# Mutating a minibinder against a phage major capsid protein

Target, a phage major capsid protein: MAVIKEKDFENNQKLAELKLEADDLGIDYAKNIGLQNLQKKIDGAKGEKAKAKEMKPKKLTDAQVSKLKATSLSKVRIVNMNKENASATTVFSGVHNMKIDLARVIPLNMDIALEEALIQDVEKRMMLIPEAIIGKNGSPTGNFKFVEVPEYAVVRL

Starting binder: QPTYNPPYGFGNPAVEAAAYEAMYRMSESDREAFYERAQRLSDQYDDADEFDRAMRELIREAQQ

Modelled complex:
Amino acid sequence: MAVIKEKDFENNQKLAELKLEADDLGIDYAKNIGLQNLQKKIDGAKGEKAKAKEMKPKKLTDAQVSKLKATSLSKVRIVNMNKENASATTVFSGVHNMKIDLARVIPLNMDIALEEALIQDVEKRMMLIPEAIIGKNGSPTGNFKFVEVPEYAVVRL
Amino acid sequence: QPTYNPPYGFGNPAVEAAAYEAMYRMSESDREAFYERAQRLSDQYDDADEFDRAMRELIREAQQ
């Protein structure tokens, strides 16, 4: 029935935390790596460095906290509001900075789990639409102004 | 309510686009089966190129 379960959301948080640890250790890993394989890589690297660095309090920087929040999953449905692009079935979103490198093809009109950084990137997109200027007699003047409206509606589930 | 788009994704952007195009044509049960197979491939392959190739084959099978 459900493809992504509540345990999967918790495991995603754990995966994000392990990725921060792997980055600190300089471990190279594929974007699609799973929890078990990433844990194995971390454990291997720790075996090489265990004698050199024994005690370190686990203290996250503000950037690391921001990365964890940005990669947390939310259930959403993204609706295309752009009538000129009404046939589109997907939208691409990418967020690239010093701590976050996320890029996904995101399906429209489908219930999905999506990272907060990508949700915010899609949610902030605006488009210009023409709006007829109405005269004092209630009839269109024949002139238009352009107003800025959201290109996508994000429905949080 | 089924939720699609695994935390690991379906591959590079071209592969993900193809996966979703195929999924739009599927029944809900077929989407769930496709997603579960995709999850198994993600767990099986650590190498991104091998995962992308396996996903392309899965998508091709789903479109037959």
């Amino acid at each position: 029935m459900a493809v992504i379960k509540e345990k999967d959301f918790e495991n995603n948080q754990k995966l994000a935390e392990l990725k921060l640890e792997a980055d600190d250790l300089g471990i190279d890993y594929a974007k699609n790596i799973g929890l078990q394989n990433l844990q194995k890589k971390i454990d291997g690297a720790k075996g090489e460095k265990a004698k050199a660095k024994e005690m370190k309090p686990k203290k996250l920087t503000d950037a690391q906290v921001s990365k964890l929040k940005a990669t947390s999953l939310s259930k959403v449905r993204i609706v295309n509001m752009n009538k000129e692009n009404a046939s589109a079935t997907t939208v691409f979103s990418g967020v690239h900075n010093m701590k976050i490198d996320l890029a996904r093809v995101i399906p429209l009109n489908m219930d999905i789990a999506l990272e907060e950084a990508l949700i915010q990137d899609v949610e902030k997109r605006m488009m210009l639409i023409p709006e007829a200027i109405i005269g004092k007699n209630g009839s269109p003047t024949g002139n238009f102004k352009f107003v800025e409206v959201p290109e996508y509606a994000v429905v949080r589930l | 309510q089924p939720t699609y788009n695994p935390p690991y994704g379906f591959g590079n952007p071209a592969v993900e686009a193809a996966a979703y195009e195929a999924m739009y044509r599927m029944s809900e049960s077929d989407r769930e089966a496709f997603y579960e197979r995709a999850q198994r491939l993600s767990d099986q392959y650590d190498d991104a190129d091998e995962f992308d190739r396996a996903m392309r084959e899965l998508i091709r099978e789903a479109q037959q």

All structures and binding effects here are model predictions, not experimental findings.

## Aromatic residues at the interface

The first candidate made Y24S/Q39D in the starting binder, which served as the parent (the best design so far). Y24, in helix 1, packed against target T89, P107 and M110 and hydrogen-bonded to the backbone of T89 and L108; Q39, in helix 2, had no stable contact. The candidate was predicted to bind less readily, and the parent stayed. No reliable pose emerged, perhaps because this parent needed the ring's reach.

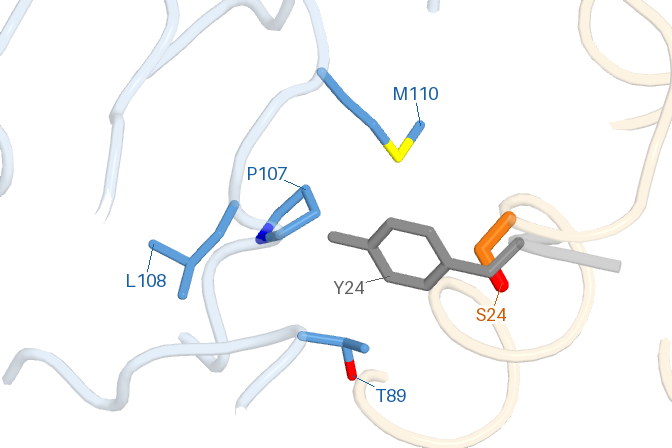
Y24S near target T89, P107, L108 and M110, with the old side chain in gray, the new one in orange and target residues in blue. Each close-up shows one of several predicted models, with close polar atoms joined by dashes; some don't hold up in repeat predictions, and the text doesn't count them.

Next came Q1S/Y8D/E21D. In the N-terminal loop, Q1 grazed target M1, A2 and D111, and Y8 lay against target L15 and N32; E21, in helix 1, hydrogen-bonded to target T89. With these mutations, modelled binding weakened. The complex was too uncertain to show which was responsible.

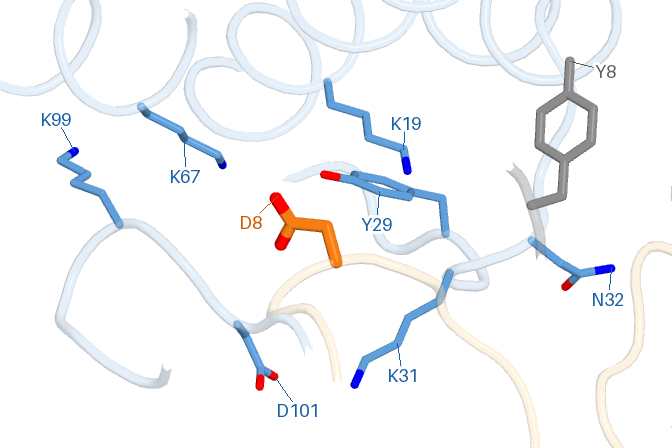
Y8D in an overlay with target K19, K31 and N32.

P7Q/Y20F/Y35F removed a proline and two tyrosine hydroxyls. P7 touched target L73, and its backbone bonded to target R104. Y20, in helix 1, rested on target P107 and M110, and Y35, in helix 2, on target V3 and I4. The predicted effect was negative. Without a dependable pose, a looser loop and the missing hydroxyls both remained possible causes.

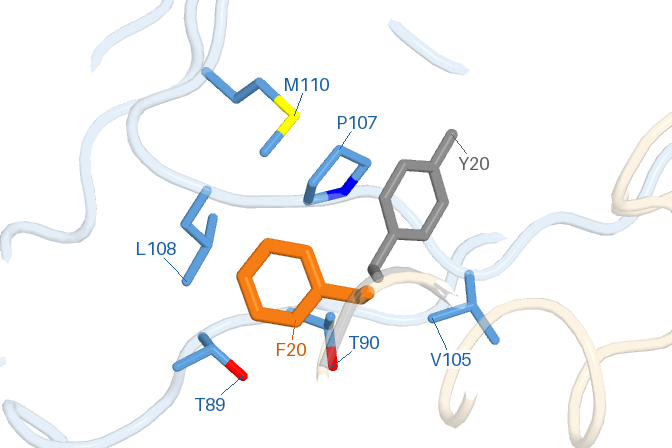
Y20F in an overlay with target V105, P107 and M110.

Y4F/E21I/F51L altered Y4, which touched target V3 and M110 and paired backbones with target D111. It also replaced E21, the partner of target T89, and F51, which leaned on target N32 from helix 3. The candidate was expected to bind less readily and could not be placed reliably. Isoleucine cannot make a side-chain hydrogen bond to T89, which may have contributed.

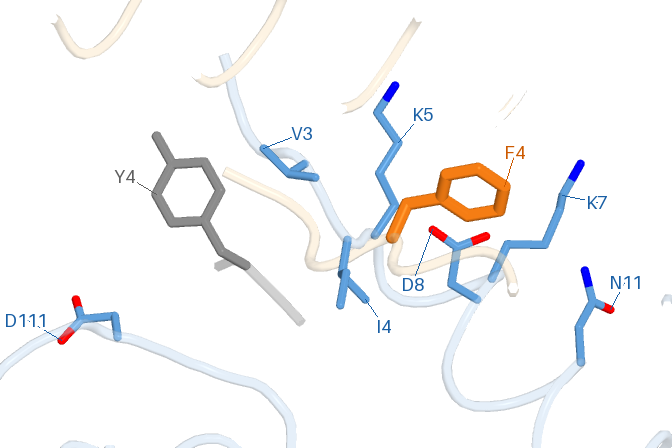
Y4F in an overlay with target V3, I4 and D111.

## The N-terminal loop

T3N/N5E/Y45N changed three loop residues. T3 paired backbones with target I4 and packed against I4, I112 and A113. N5 touched target I112 and hydrogen-bonded to R104 and the A113 backbone, while the backbone of Y45 bonded to target N32. Computed binding weakened, with no clear pose. Asparagine at position 3 may have been too polar for its nonpolar neighbors.

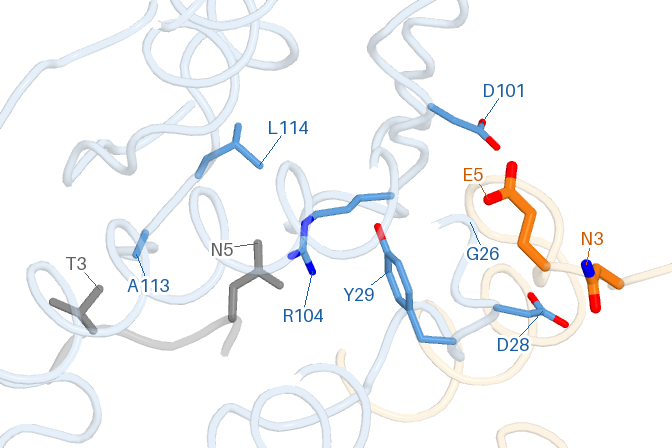
N5E and T3N in an overlay with target D101, R104 and A113.

T3Q/A17L lengthened T3, beside target I4, I112 and A113, and enlarged A17, which met target V105 from helix 1. The modelled effect was negative. No trustworthy pose was found, though crowding was plausible where two small residues had sat.

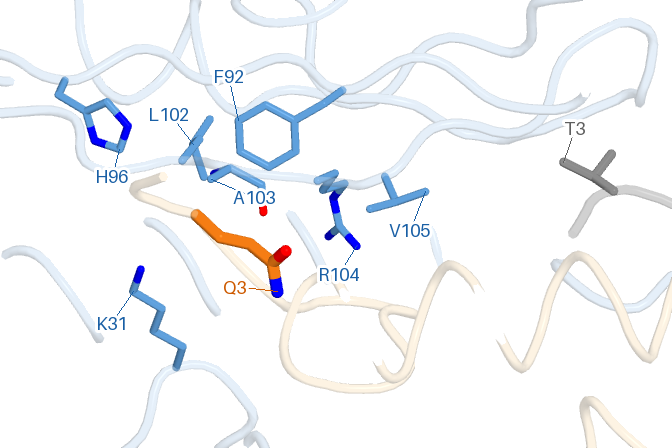
T3Q in an overlay with target A103, R104 and V105.

N5P/E21D replaced the amide that bonded to target R104 and A113 and shortened the acid that bonded to target T89. This candidate was predicted to bind less readily, so the starting binder remained the parent. Its placement was uncertain, leaving the cost of each mutation unknown.

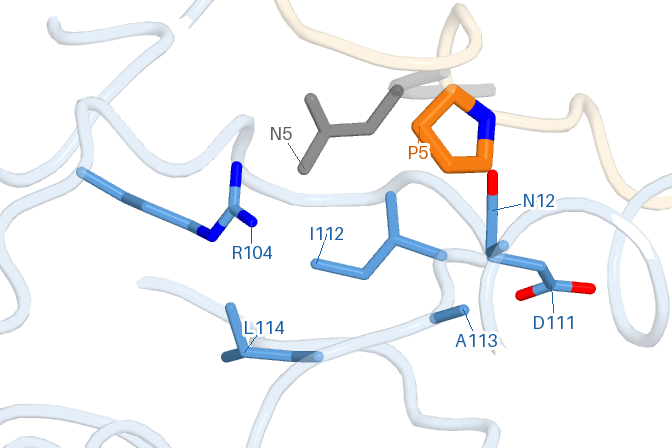
N5P near target R104, I112 and A113.

Y8Q/Y45Q exchanged two rings for flexible amides. Y8 packed against target L15 and N32, and Y45 reached N32 through its backbone. Binding was expected to weaken, and the pose was unresolved. Glutamine could in principle have kept that backbone bond, so lost packing or altered loop shape seemed likelier causes.

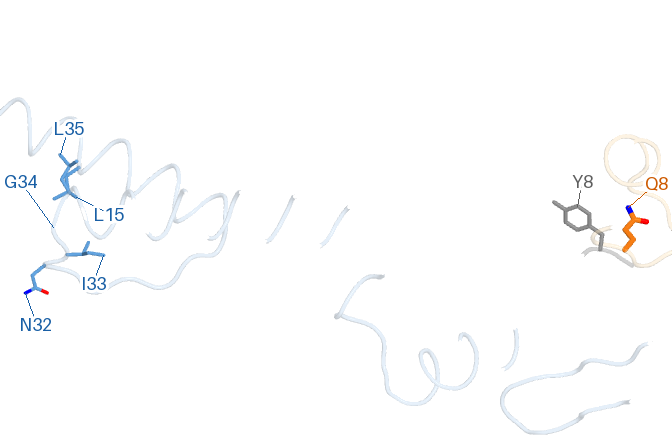
Y8Q near target L15, N32 and I33.

N5P/P7I moved a proline along the loop. N5 had bonded to target R104 and A113, and P7 had contacted target L73 and R104. The predicted effect was strongly positive, and this candidate became the parent. P5 packed against target I4, while I7 only brushed target R104. Binder P6 now lay against target L73 and R104, and binder G9 paired backbones with target N32, although binder T3, Y20 and S42 lost contacts with target A113, M110 and N32, respectively. Adjacent prolines restrict a backbone and may have set the loop in a better shape. Since N5P had fared worse alongside E21D, it was not beneficial in every setting.

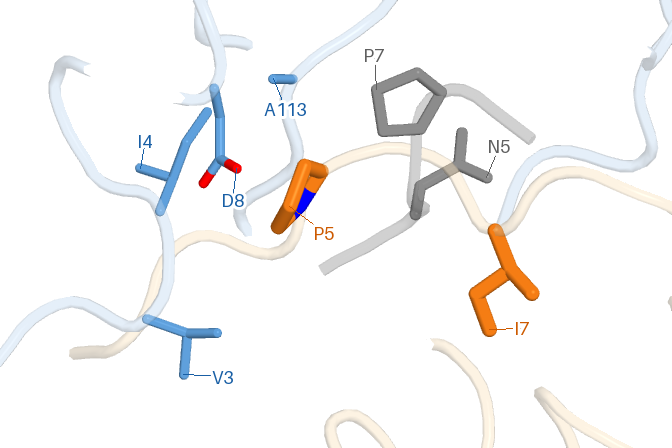
N5P and P7I in an overlay with target V3, I4 and A113.

## Around target R104

Y8D/E21D/E36L was made on the new parent. Y8 now packed against target L15, I33, G34 and R104, E21 still bonded to target T89, and E36, in helix 2, had no lasting contact. The candidate was predicted to bind more readily and became the parent. D8 formed a salt bridge with target R104 and touched N32, D21 kept the T89 bond, and L36 met target V3. Binder M23 gained target M110, binder T3 traded target I4 for A113, and binder S42 bonded to target N32 through its backbone. Y8D and E21D had both appeared in weaker candidates, so the remodelled loop may have been what let the aspartate reach the arginine.

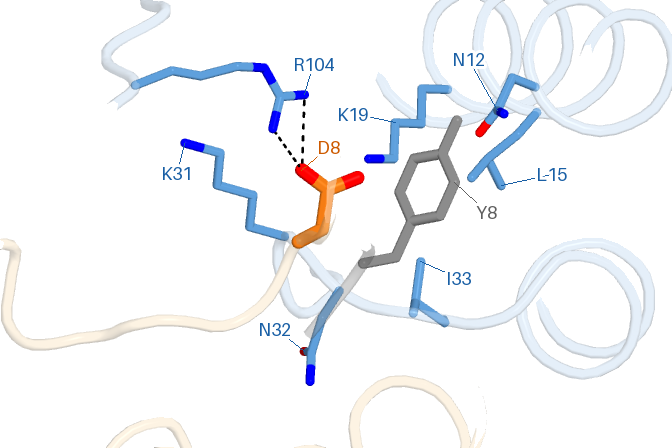
Y8D near target K31, N32 and R104.

P6E/I7D/G9T rewrote the middle of the loop, where P6 packed against target L73 and R104, I7 skimmed R104, and G9 lightly touched target N32. Modelled binding weakened sharply, and no credible pose remained. Losing both a rigid proline and a flexible glycine probably disturbed the loop's shape, and extra acids near the arginine did not compensate.

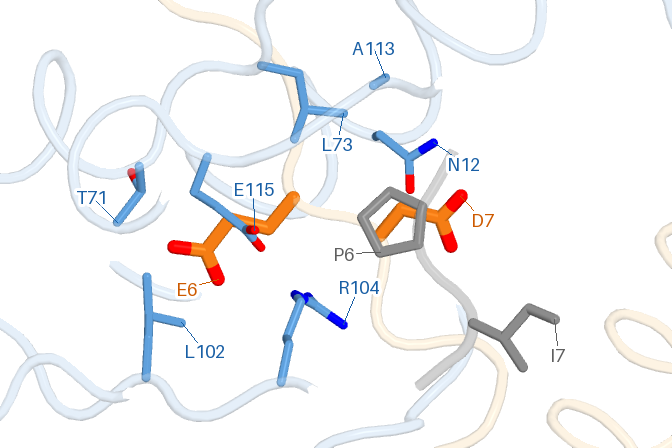
P6E and I7D in an overlay with target L73, R104 and E115.

T3V/A19M/Q39D changed T3, which sat against target K75, D111, I112 and A113, and two helix residues without stable contacts. The predicted effect was about neutral, and the parent was kept. Valine, similar in shape to threonine, held the same neighbors, suggesting that the hydroxyl was dispensable. M19 and D39 stayed unengaged. Binder Y20 and Y24 gained contacts around target T89, T90 and P107, while binder D8 and Y45 let go of target N32.

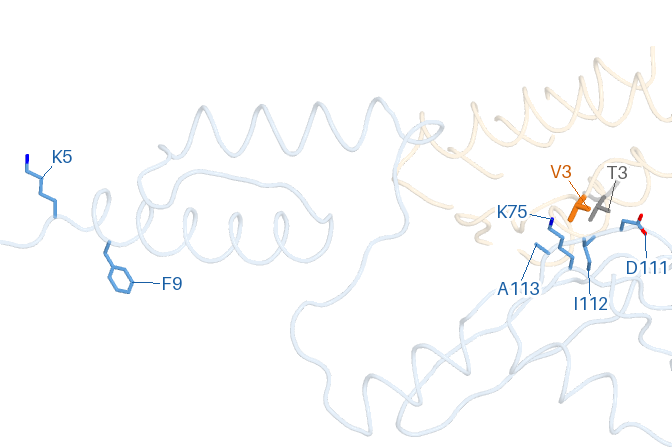
T3V near target K75, D111, I112 and A113.

Q1N/D8S/D46K replaced D8, the salt-bridge partner of target R104, along with Q1, which grazed target K5 and D111, and loop residue D46, which grazed target A30 and N32. The candidate was expected to bind far less readily. S8 still hydrogen-bonded to R104 but offered no charge. N1 had no stable contact, K46 remained peripheral, and binder T3 and Y45 lost target D111 and N32, respectively. The missing salt bridge was the likeliest cause, though it was not tested alone.

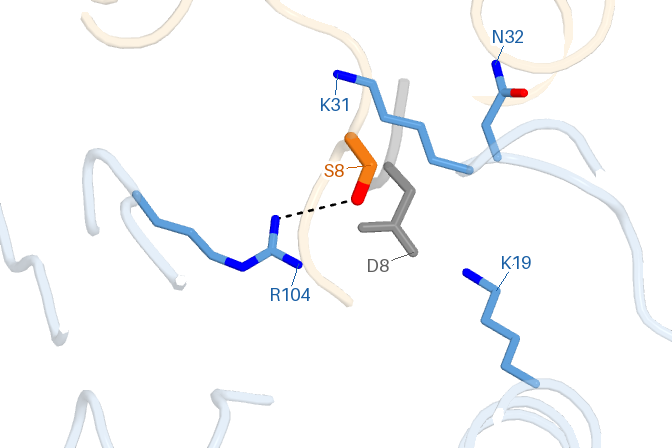
D8S near target K31, N32 and R104.

## The N-terminus and the helix faces

Q1S/T3V/E32V changed Q1, loosely beside target K5 and D111; T3, against target K75 and D111 to A113; and E32, which grazed target M1 and A2 from helix 2. Predicted binding strengthened, making this the parent. S1 hydrogen-bonded to target D111, binder V3 kept the threonine's contacts, and V32 made no lasting contact. Binder R31 also settled against target M110. As T3V had been part of a neutral candidate, the new contacts were the more plausible source of the gain. Q1S had fared worse with other mutations on the starting binder, so any benefit probably depended on context.

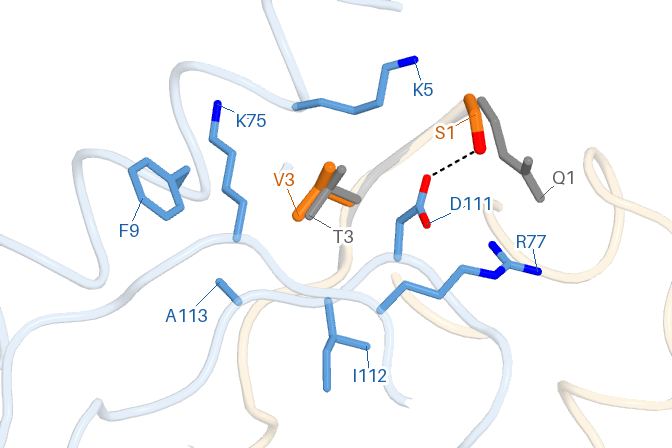
T3V and Q1S near target K75, D111 and I112.

Q39D/D43E/E61R changed residues in helices 2 and 3 that had no stable target contact. The computed effect was roughly neutral, so the parent stayed. The pose shifted, and D39 gained a hydrogen bond to target Q64 and a salt bridge with K67, while E43 and R61 stayed free. Exposed polar contacts compete with water, which may explain why these added so little.

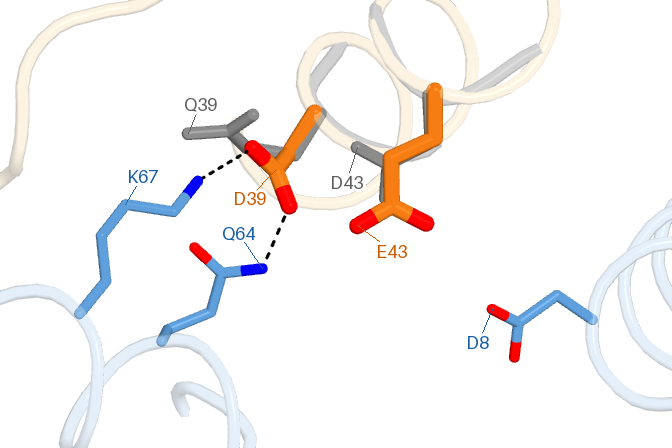
Q39D and D43E in an overlay with target Q64 and K67.

Y4Q/D21H/D46E altered Y4, whose backbone paired with target D111 and A113; D21, bonded to target T89; and D46, at the fringe of target A30 and N32. The candidate was predicted to bind much less readily, and its pose could not be established. The tyrosine ring may have supported the backbone pairing, or histidine may have fitted poorly at T89.

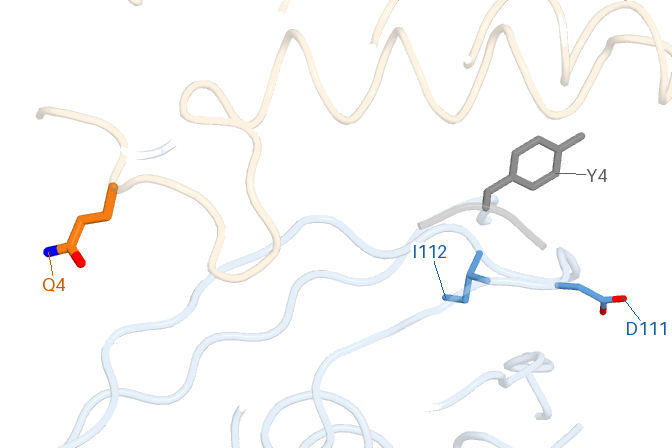
Y4Q in an overlay with target D111 and I112.

D8E/G11A/R40E lengthened the acid that bridged to target R104 and touched N32, and changed two residues without stable contacts. Modelled binding stayed about the same, and the parent was retained. E8 kept the salt bridge but approached the like charge of target E115. A11 and E40 did not engage, and binder R31 lost target M110. Set beside the serine candidate, this suggested that charge mattered more than length at position 8.

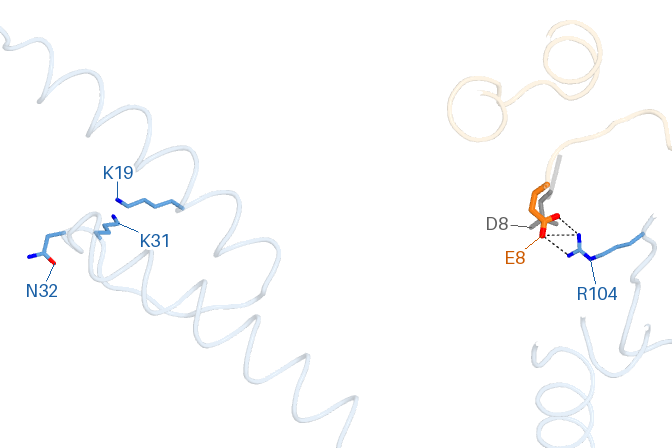
D8E near target K31, N32 and R104.

P2G/R31E/Y35E replaced P2, which brushed target D111, and two helix 2 residues: R31, against target M110, and Y35, by then without a stable contact. The predicted effect was strongly negative. The binder took a different pose, in which none of the new residues held the target. The R31 contact had just proved expendable, so direct contacts explained little; a floppier N-terminus or added negative charge may have mattered.

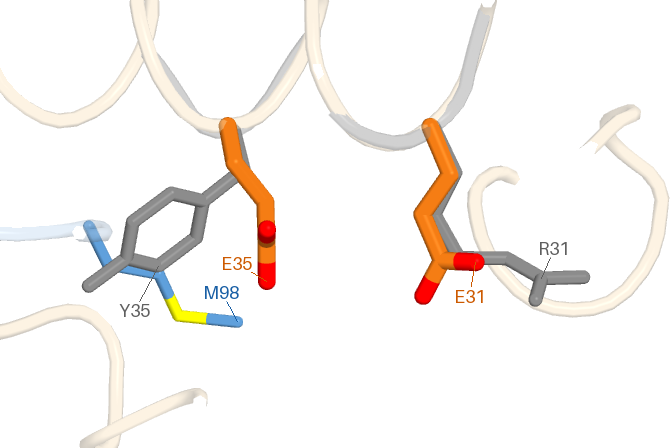
Y35E and R31E in an overlay with target M98.

Y24S/Q39D was then repeated on the current parent, where Y24 packed only against target T89 and Q39 had no stable contact. The candidate was expected to bind about as before, and the parent stayed. S24 still touched T89, and D39 remained free. The same pair had set back the starting binder, which suggested that the interface had come to depend less on this ring.

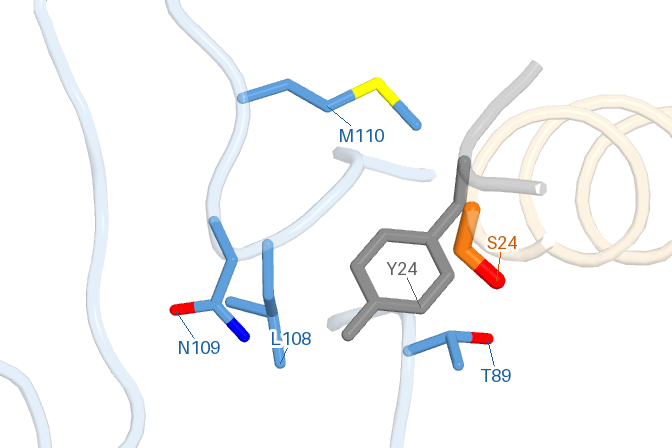
Y24S near target T89, L108 and M110.

## The whole interface

The best design carried Q1S/T3V/N5P/P7I/Y8D/E21D/E32V/E36L. It had a confidently modelled interface and was predicted to bind far better than the starting binder.

Final sequence: SPVYPPIDGFGNPAVEAAAYDAMYRMSESDRVAFYLRAQRLSDQYDDADEFDRAMRELIREAQQ

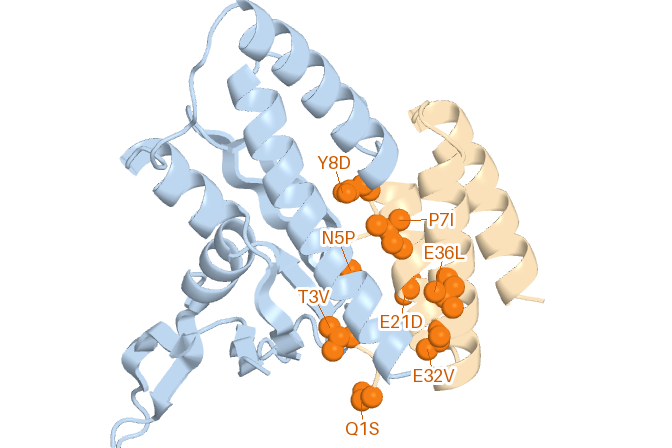
The final complex, with the target in pale blue, the binder in pale orange and side chains that differ from the start as orange spheres.

The predictions favored a well-shaped N-terminal loop lying along target D111 to A113 and reaching R104. That meant serine at binder position 1 to bond with D111, valine or threonine at 3 against K75 and I112, and Y4 pairing backbones with D111 and A113. The preferred loop continued with prolines at 5 and 6, the latter against target L73 and R104, then isoleucine at 7 and an acid at 8 to bridge to R104.

Along the helices, the favored design kept binder E16 and Y20 on target V105, with Y20 also on P107, an acid at 21 bonded to target T89, and binder M23 and R31 against target M110. The backbones of binder S42 and Y45 held target N32. Position 24 eventually tolerated serine, and mutations at 19, 39, 40, 43 and 61 brought no clear gain.

The predictions disfavored candidates with polar amides at binder positions 3 or 4, serine in place of the acid at 8, replacements for P6 and G9, or acids at 31 and 35 together with glycine at 2. Each of these came with other mutations, so they are cautions about combinations, and the same mutation could fare differently once the loop had changed.